# Side-chain changes in a minibinder against the Tol-Pal-associated thioesterase

The surface covered by the binder consisted of an exposed β-strand, the loop following it, and a neighbouring loop that ran into a helix. It belonged to the bacterial Tol-Pal system-associated acyl-CoA thioesterase, and the 70-residue minibinder met it with two helices, a strand and a connecting loop. All structures and effects reported here were predicted by a structural model and have not been verified by experiment.

Target sequence: MAEHDPDQPPDRPPDWPPDRPIADQPVGGRFDGSEHRFPIRVYFEDTDLSGVVYHANYLRFMERARSDMLRLVGVDQRGAHDAGEGAYAITELAIRYKAPAKLDDALVVVSRVAKVRAASVDIQQRVMRGAEILTTAEVTAALVGASGRPRRQPKQWIEAFERLVWVQSGDEGK

Starting binder sequence: GRERLLERLRELEQIFHEILYENDVIIHITPLPDGSFDVSLTGPVSPATKERFKRAFAEFSRVKRELAAQ

The predicted pose of the binder on its target:
């Protein structure tokens, strides 16, 4: 007595994913210990006329990764900006390109907090394809007000960043 | 025209690839108080190559703006 109802979706092919709905969610990163990892798929729009990722787009990948890291640790960037409490701005960036990424590459942006200061944070980032490092960067981001002057980071944010600080082996800890 | 601007972008992209991937260089970007940027290279490249990169970097931004206005 089972019959096809034309108002229902057709049955899925046998080798397709299950029928169950999966909630639409943006791709997000995750922490592995103190190290943040953010997945990126290279799409055609990311490539330049030569067929590789345009060098400035690595900065965009890295910025998205930093924004995701902030979200995961509870930094409410939009709320702070809307309240006039400041926004992060890059004050220094050093970047090295080692090998290009290509269309459809599966990349991971790996980020580590290197140092936390009163108004800024130093972040080390690298773009990886598997075990291959494609790009490395050292980024200083400062919290600035509307005037462009540095502002002290909220205590809760400093504490969150400090829990992530990468400590090299052999140095005296706290 | 638009066709000439697109050709110039291709040339600039080639310059970036040659300098960035064929040399062991680091790009340094520092915002300046007047709202502009100081862009420089360090690494095993000549002063002429560093100047070529800075010129290409500035020109790429200008050409992109001109294309967006077309």
């Amino acid at each position: 007595m089972a019959e096809h109802d034309p108002d229902q979706p057709p049955d899925r092919p046998p080798d397709w994913p299950p029928d169950r709905p999966i909630a639409d969610q943006p791709v997000g990163g995750r922490f592995d210990g103190s190290e943040h990892r953010f997945p990126i798929r290279v799409y055609f729009e990311d490539t330049d006329l030569s067929g590789v990722v345009y060098h400035a787009n690595y900065l965009r990948f890295m910025e998205r990764a930093r924004s995701d890291m902030l979200r995961l640790v509870g930094v409410d960037q939009r709320g702070a900006h809307d309240a006039g409490e400041g926004a992060y701005a890059i004050t220094e960036l050093a970047i090295r390109y080692k090998a290009p990424a290509k269309l459809d590459d599966a990349l991971v942006v790996v980020s580590r907090v290197a140092k936390v200061r009163a108004a800024s944070v130093d972040i080390q980032q690298r773009v990886m394809r598997g075990a291959e490092i494609l790009t490395t960067a050292e980024v200083t981001a400062a919290l600035v007000g509307a005037s462009g002057r540095p502002r002290r980071q909220p205590k809760q944010w400093i504490e969150a960043f400090e829990r992530l600080v990468w400590v090299q082996s052999g140095d005296e800890g706290k | 025209g638009r066709e000439r601007l697109l050709e110039r972008l291709r040339e600039l992209e080639q310059i970036f690839h040659e300098i960035l991937y064929e040399n062991d260089v680091i790009i340094h970007i520092t915002p300046l108080p007047d709202g502009s940027f100081d862009v420089s290279l360090t690494g095993p490249v000549s002063p002429a190559t560093k100047e070529r990169f800075k010129r290409a970097f500035a020109e790429f931004s200008r050409v992109k703006r001109e294309l967006a206005a077309q």

Each mutant carried one change and was compared with the parent, the best design at that point.

## The connecting loop and the start of the first helix

V25D, in the binder's connecting loop, was predicted to be very harmful. The valine had only grazed target I95 and R96, yet with aspartate the binder could no longer be placed reliably on the target. Such light contacts did not explain so large an effect; a charge here may have disturbed the loop leading into the binder's strand.

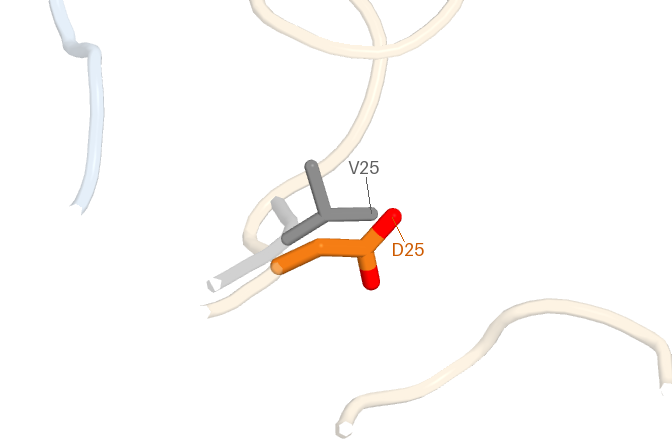
The V25D site is shown with the old side chain in gray and the new one in orange, with no target residue (blue in other close-ups) near enough to be drawn. Dashes in these pictures mark polar contacts in a single prediction; the text goes by what most predictions agree on, which may be fewer bonds.

In the first helix, L6F was predicted to be harmless. Leucine had brushed target L49, whereas phenylalanine made no consistent contact with the target. The lost contact appeared to have contributed little, and the parent was kept.

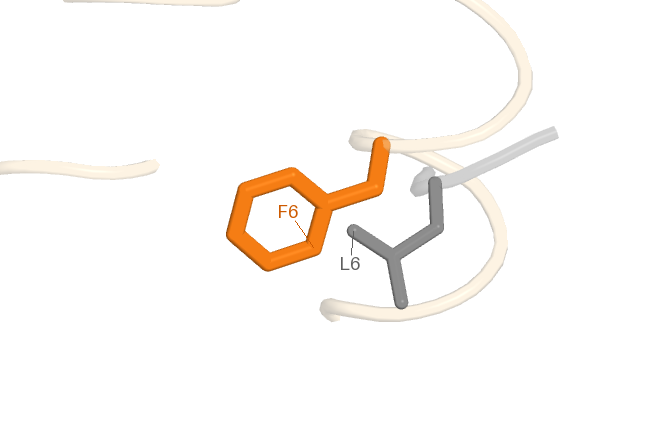
The L6F site is shown, with no target residue near enough to be drawn.

A larger ring at the same position, L6W, was also predicted to be harmless. Tryptophan rested against target L49 more fully than leucine had, but the added contact brought no advantage and the change was not retained.

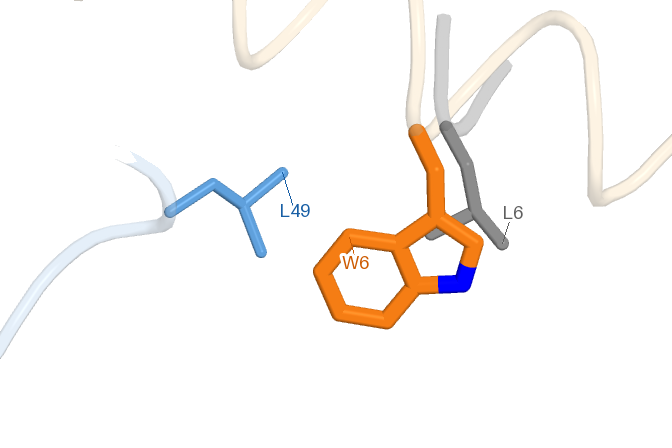
L6W is shown beside target L49.

## Along the target strand and its neighbouring loop

The model rated I26W, in the binder's strand, as harmless. Isoleucine had lain against target A94 and R96, and tryptophan kept both while reaching I95 and T136. The position evidently had room for a bulky side chain, but covering more surface did not improve on the parent.

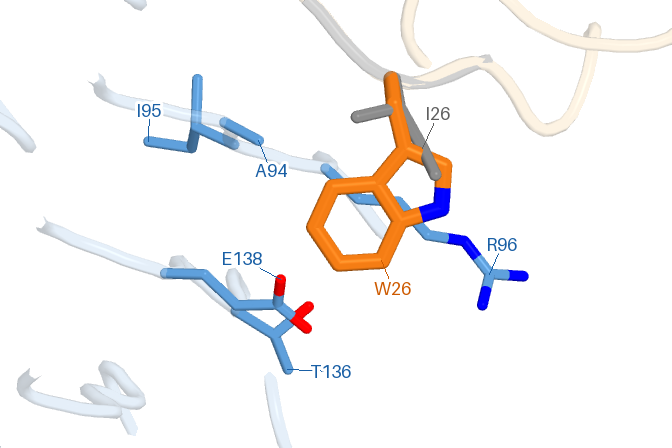
I26W is shown with target A94, I95, R96, T136 and E138.

For the loop change D24P, the predicted effect was harmless. Aspartate had formed a salt bridge with target R96, which proline only skimmed. Either the ion pair was worth little, as is common near solvent, or the rigidity of proline offset its loss. The parent kept D24.

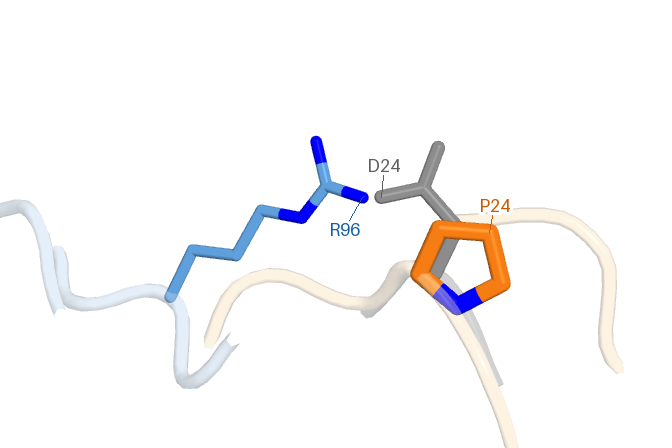
D24P is shown beside target R96.

E13D, which shortened an acidic side chain in the first helix, was predicted to be harmless. Glutamate had hydrogen-bonded to the backbone of target L49 and pressed against D48, despite their shared negative charge. Aspartate exchanged those contacts for packing against target Y54 but remained near D48, so any repulsion probably persisted. The change was not carried forward.

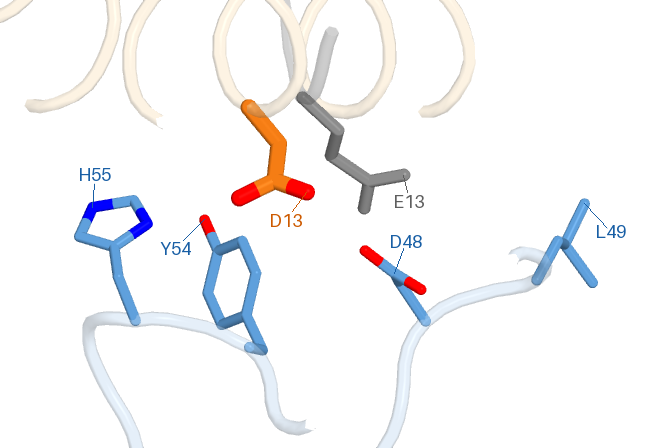
E13D is shown with target D48, L49, Y54 and H55.

Placing a positive charge in the connecting loop with V25K was predicted to be harmful. Lysine made only glancing contact with target I95 and R96, as valine had, and also with Y97. Proximity to the positive R96 could not explain the earlier result with aspartate. Since both charges did harm, the likelier inference was that the nonpolar valine supported the binder's own local structure.

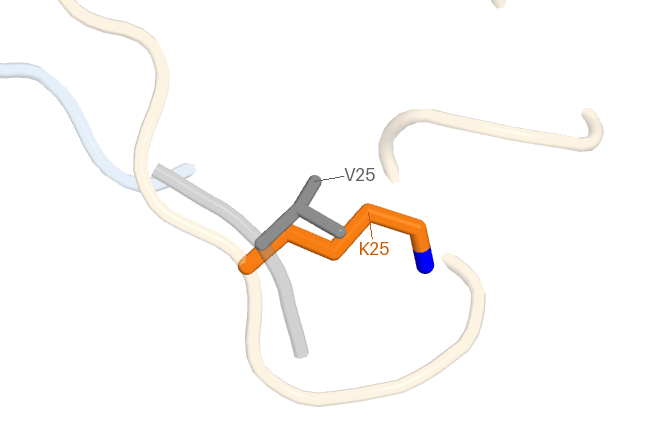
The V25K site is shown, with no target residue near enough to be drawn.

The strand mutant I26D was predicted to be harmful. Aspartate stayed against target R96 and formed a salt bridge with it, but lost the contact that isoleucine had made with A94. Together with the tolerance of tryptophan, this suggested that nonpolar coverage of the target strand mattered more than an ion pair, which may not have repaid the cost of stripping water from a carboxylate.

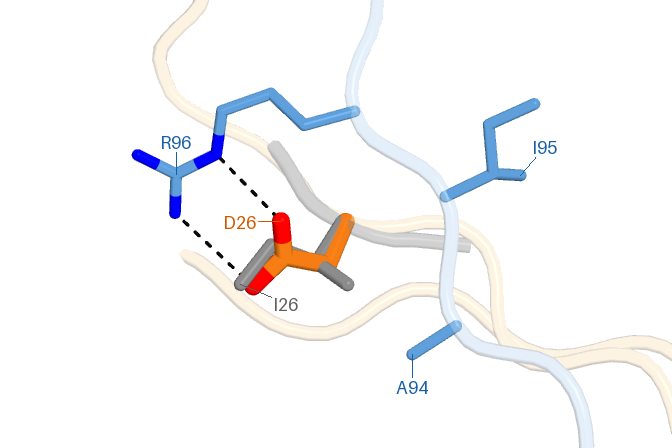
I26D is shown with target A94, I95 and R96.

Removing an aromatic ring from the first helix with F16T was harmless in the prediction. Phenylalanine had leaned on target H55, which threonine scarcely reached. Elsewhere, binder F57 came into contact with H55, perhaps compensating, and binder P31 lost its contact with target T91. The ring seemed dispensable, although threonine offered no gain and was not adopted.

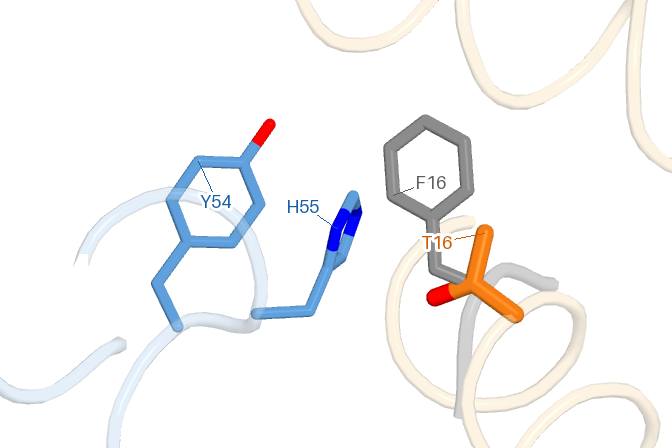
F16T is shown with target Y54 and H55.

D24W, in the connecting loop, was predicted to be harmful. It removed the aspartate that paired with target R96, and the model found no dependable arrangement of the complex. Because proline had given up the same salt bridge without penalty, the bulk of tryptophan or its effect on loop shape was the more plausible cause. The starting design remained the parent.

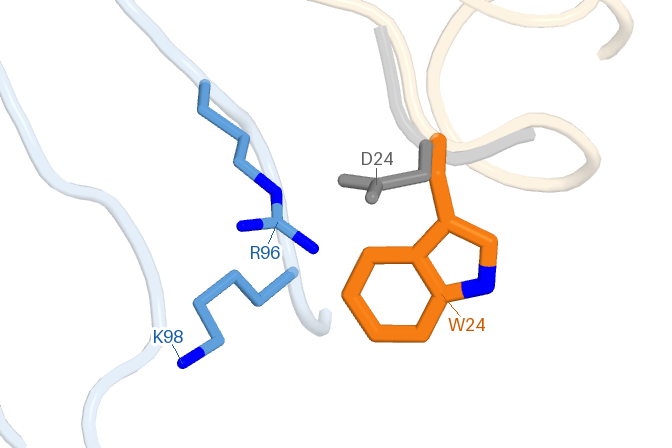
D24W is shown with target R96 and K98.

## The paired strands

I27L, in the binder's strand, was predicted to be helpful, and this mutant became the parent. Both residues made a backbone hydrogen bond with target I95 and nestled against I95 and Y97. Further away, binder E13 gained contact with target Y54, while binder P31 lost contact with target T91. The unchanged local contacts did not explain the gain, although moving the side-chain branch away from the backbone may have let the binder settle more comfortably.

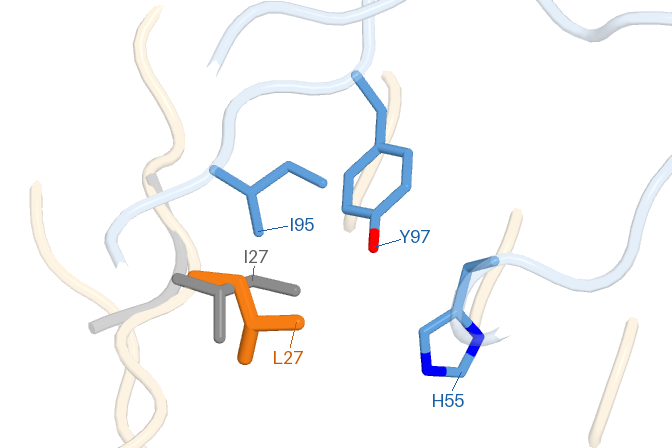
I27L is shown with target H55, I95 and Y97.

The same exchange further along the strand, I29L, was predicted to be harmless. Leucine reproduced both the packing of isoleucine against target L59 and L93 and its backbone hydrogen bond with L93. This hydrophobic patch seemed indifferent to the position of the branch, and the parent kept I29.

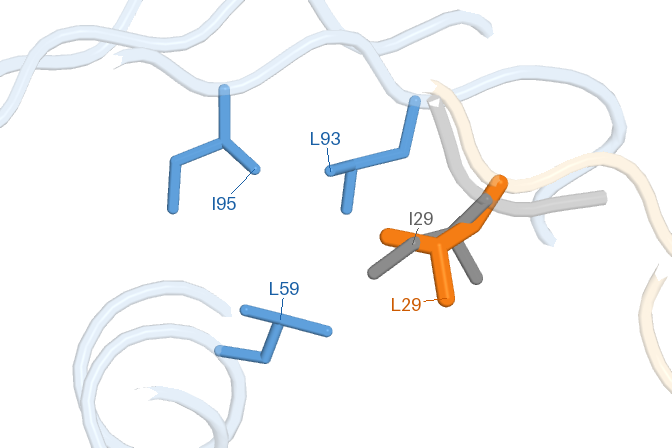
I29L is shown with target L59, L93 and I95.

## Around the target helix

In the binder's second helix, F60H was predicted to be helpful. Phenylalanine had simply rested against target Y54; histidine preserved that contact and added a hydrogen bond to the same residue. Tyrosine has both a ring and a hydroxyl group, so a partner that was both aromatic and polar probably suited it better. The change joined I27L in the parent.

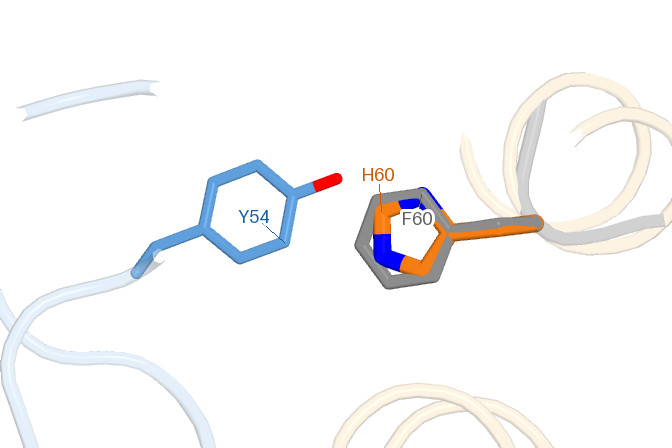
F60H is shown beside target Y54.

The model found F16Q, in the first helix, to be helpful, and it too was carried forward. In this parent, phenylalanine had lain against target Y54 and H55. Glutamine maintained that packing and hydrogen-bonded to both. Binder H17 also gained a hydrogen bond to target S50 and contact with Y54 while losing P100, and binder L6 settled against target L49. Since the polar but short threonine had brought no gain in an earlier parent, the benefit plausibly required a polar group with enough reach.

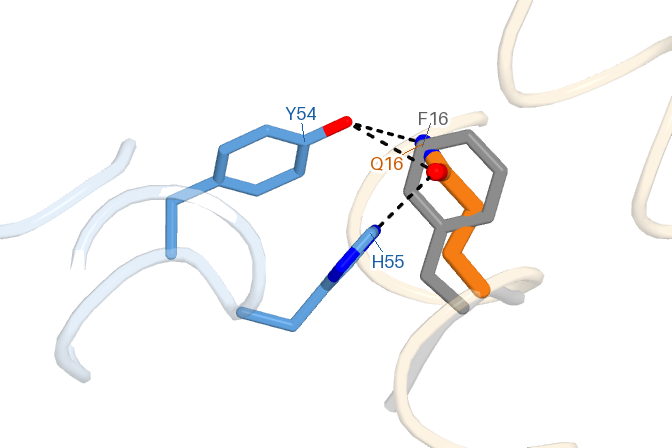
F16Q is shown with target Y54 and H55.

Trimming a strand side chain with I29V was predicted to be harmless. Valine still met target L59 in the helix and L93 in the strand, and the backbone hydrogen bond with L93 survived. A smaller aliphatic residue thus appeared sufficient but no better, and the parent was unchanged.

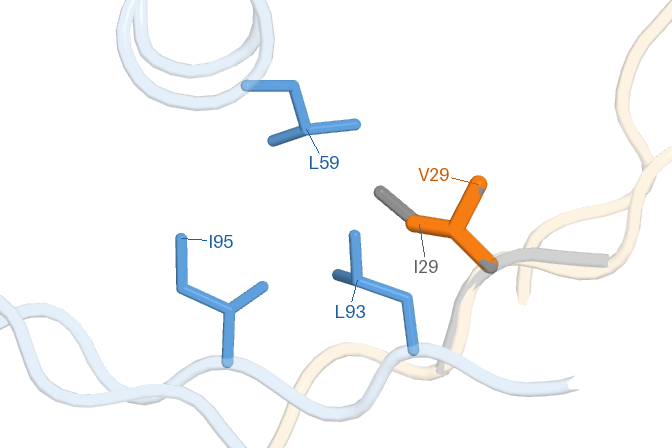
I29V is shown with target L59, L93 and I95.

## The whole interface

The best design overall combined I27L, F60H and F16Q. It was predicted to be far better than the starting design, and its interface was modelled with confidence.

Final binder sequence: GRERLLERLRELEQIQHEILYENDVILHITPLPDGSFDVSLTGPVSPATKERFKRAFAEHSRVKRELAAQ

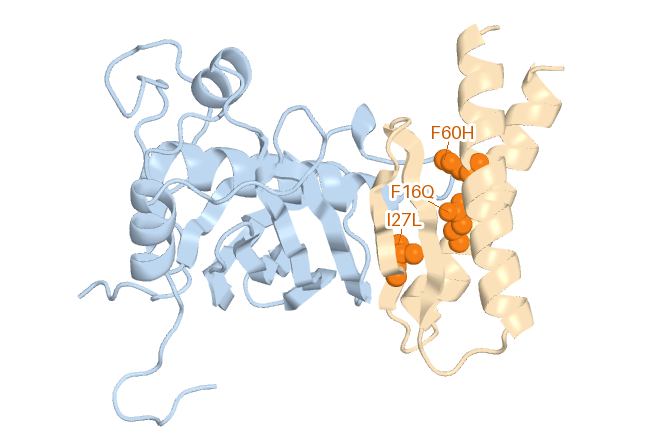
The final complex is shown with the target in pale blue, the binder in pale orange, and the side chains changed by F16Q, I27L and F60H as orange spheres.

Along the target strand, the predictions favored backbone pairing supported by nonpolar side chains. Binder positions 27 and 29 paired with target I95 and L93, respectively. Leucine was preferred to isoleucine at 27, against target Y97, whereas isoleucine, leucine and valine served about equally at 29. Position 26 accepted either isoleucine or tryptophan over target A94 and R96. Binder L20 and Y21 also packed around target Y97, although neither was varied.

Around target Y54 and H55, the predictions favored side chains that could both pack and form hydrogen bonds, with glutamine at binder position 16 and histidine at 60 each preferred to phenylalanine. Extra bulk at binder positions 6 and 26 earned nothing. The choices to avoid in the binder, according to the model, were tryptophan at 24, a charge of either sign in place of V25, and aspartate in place of the hydrophobic residue at 26, even though it offered a salt bridge.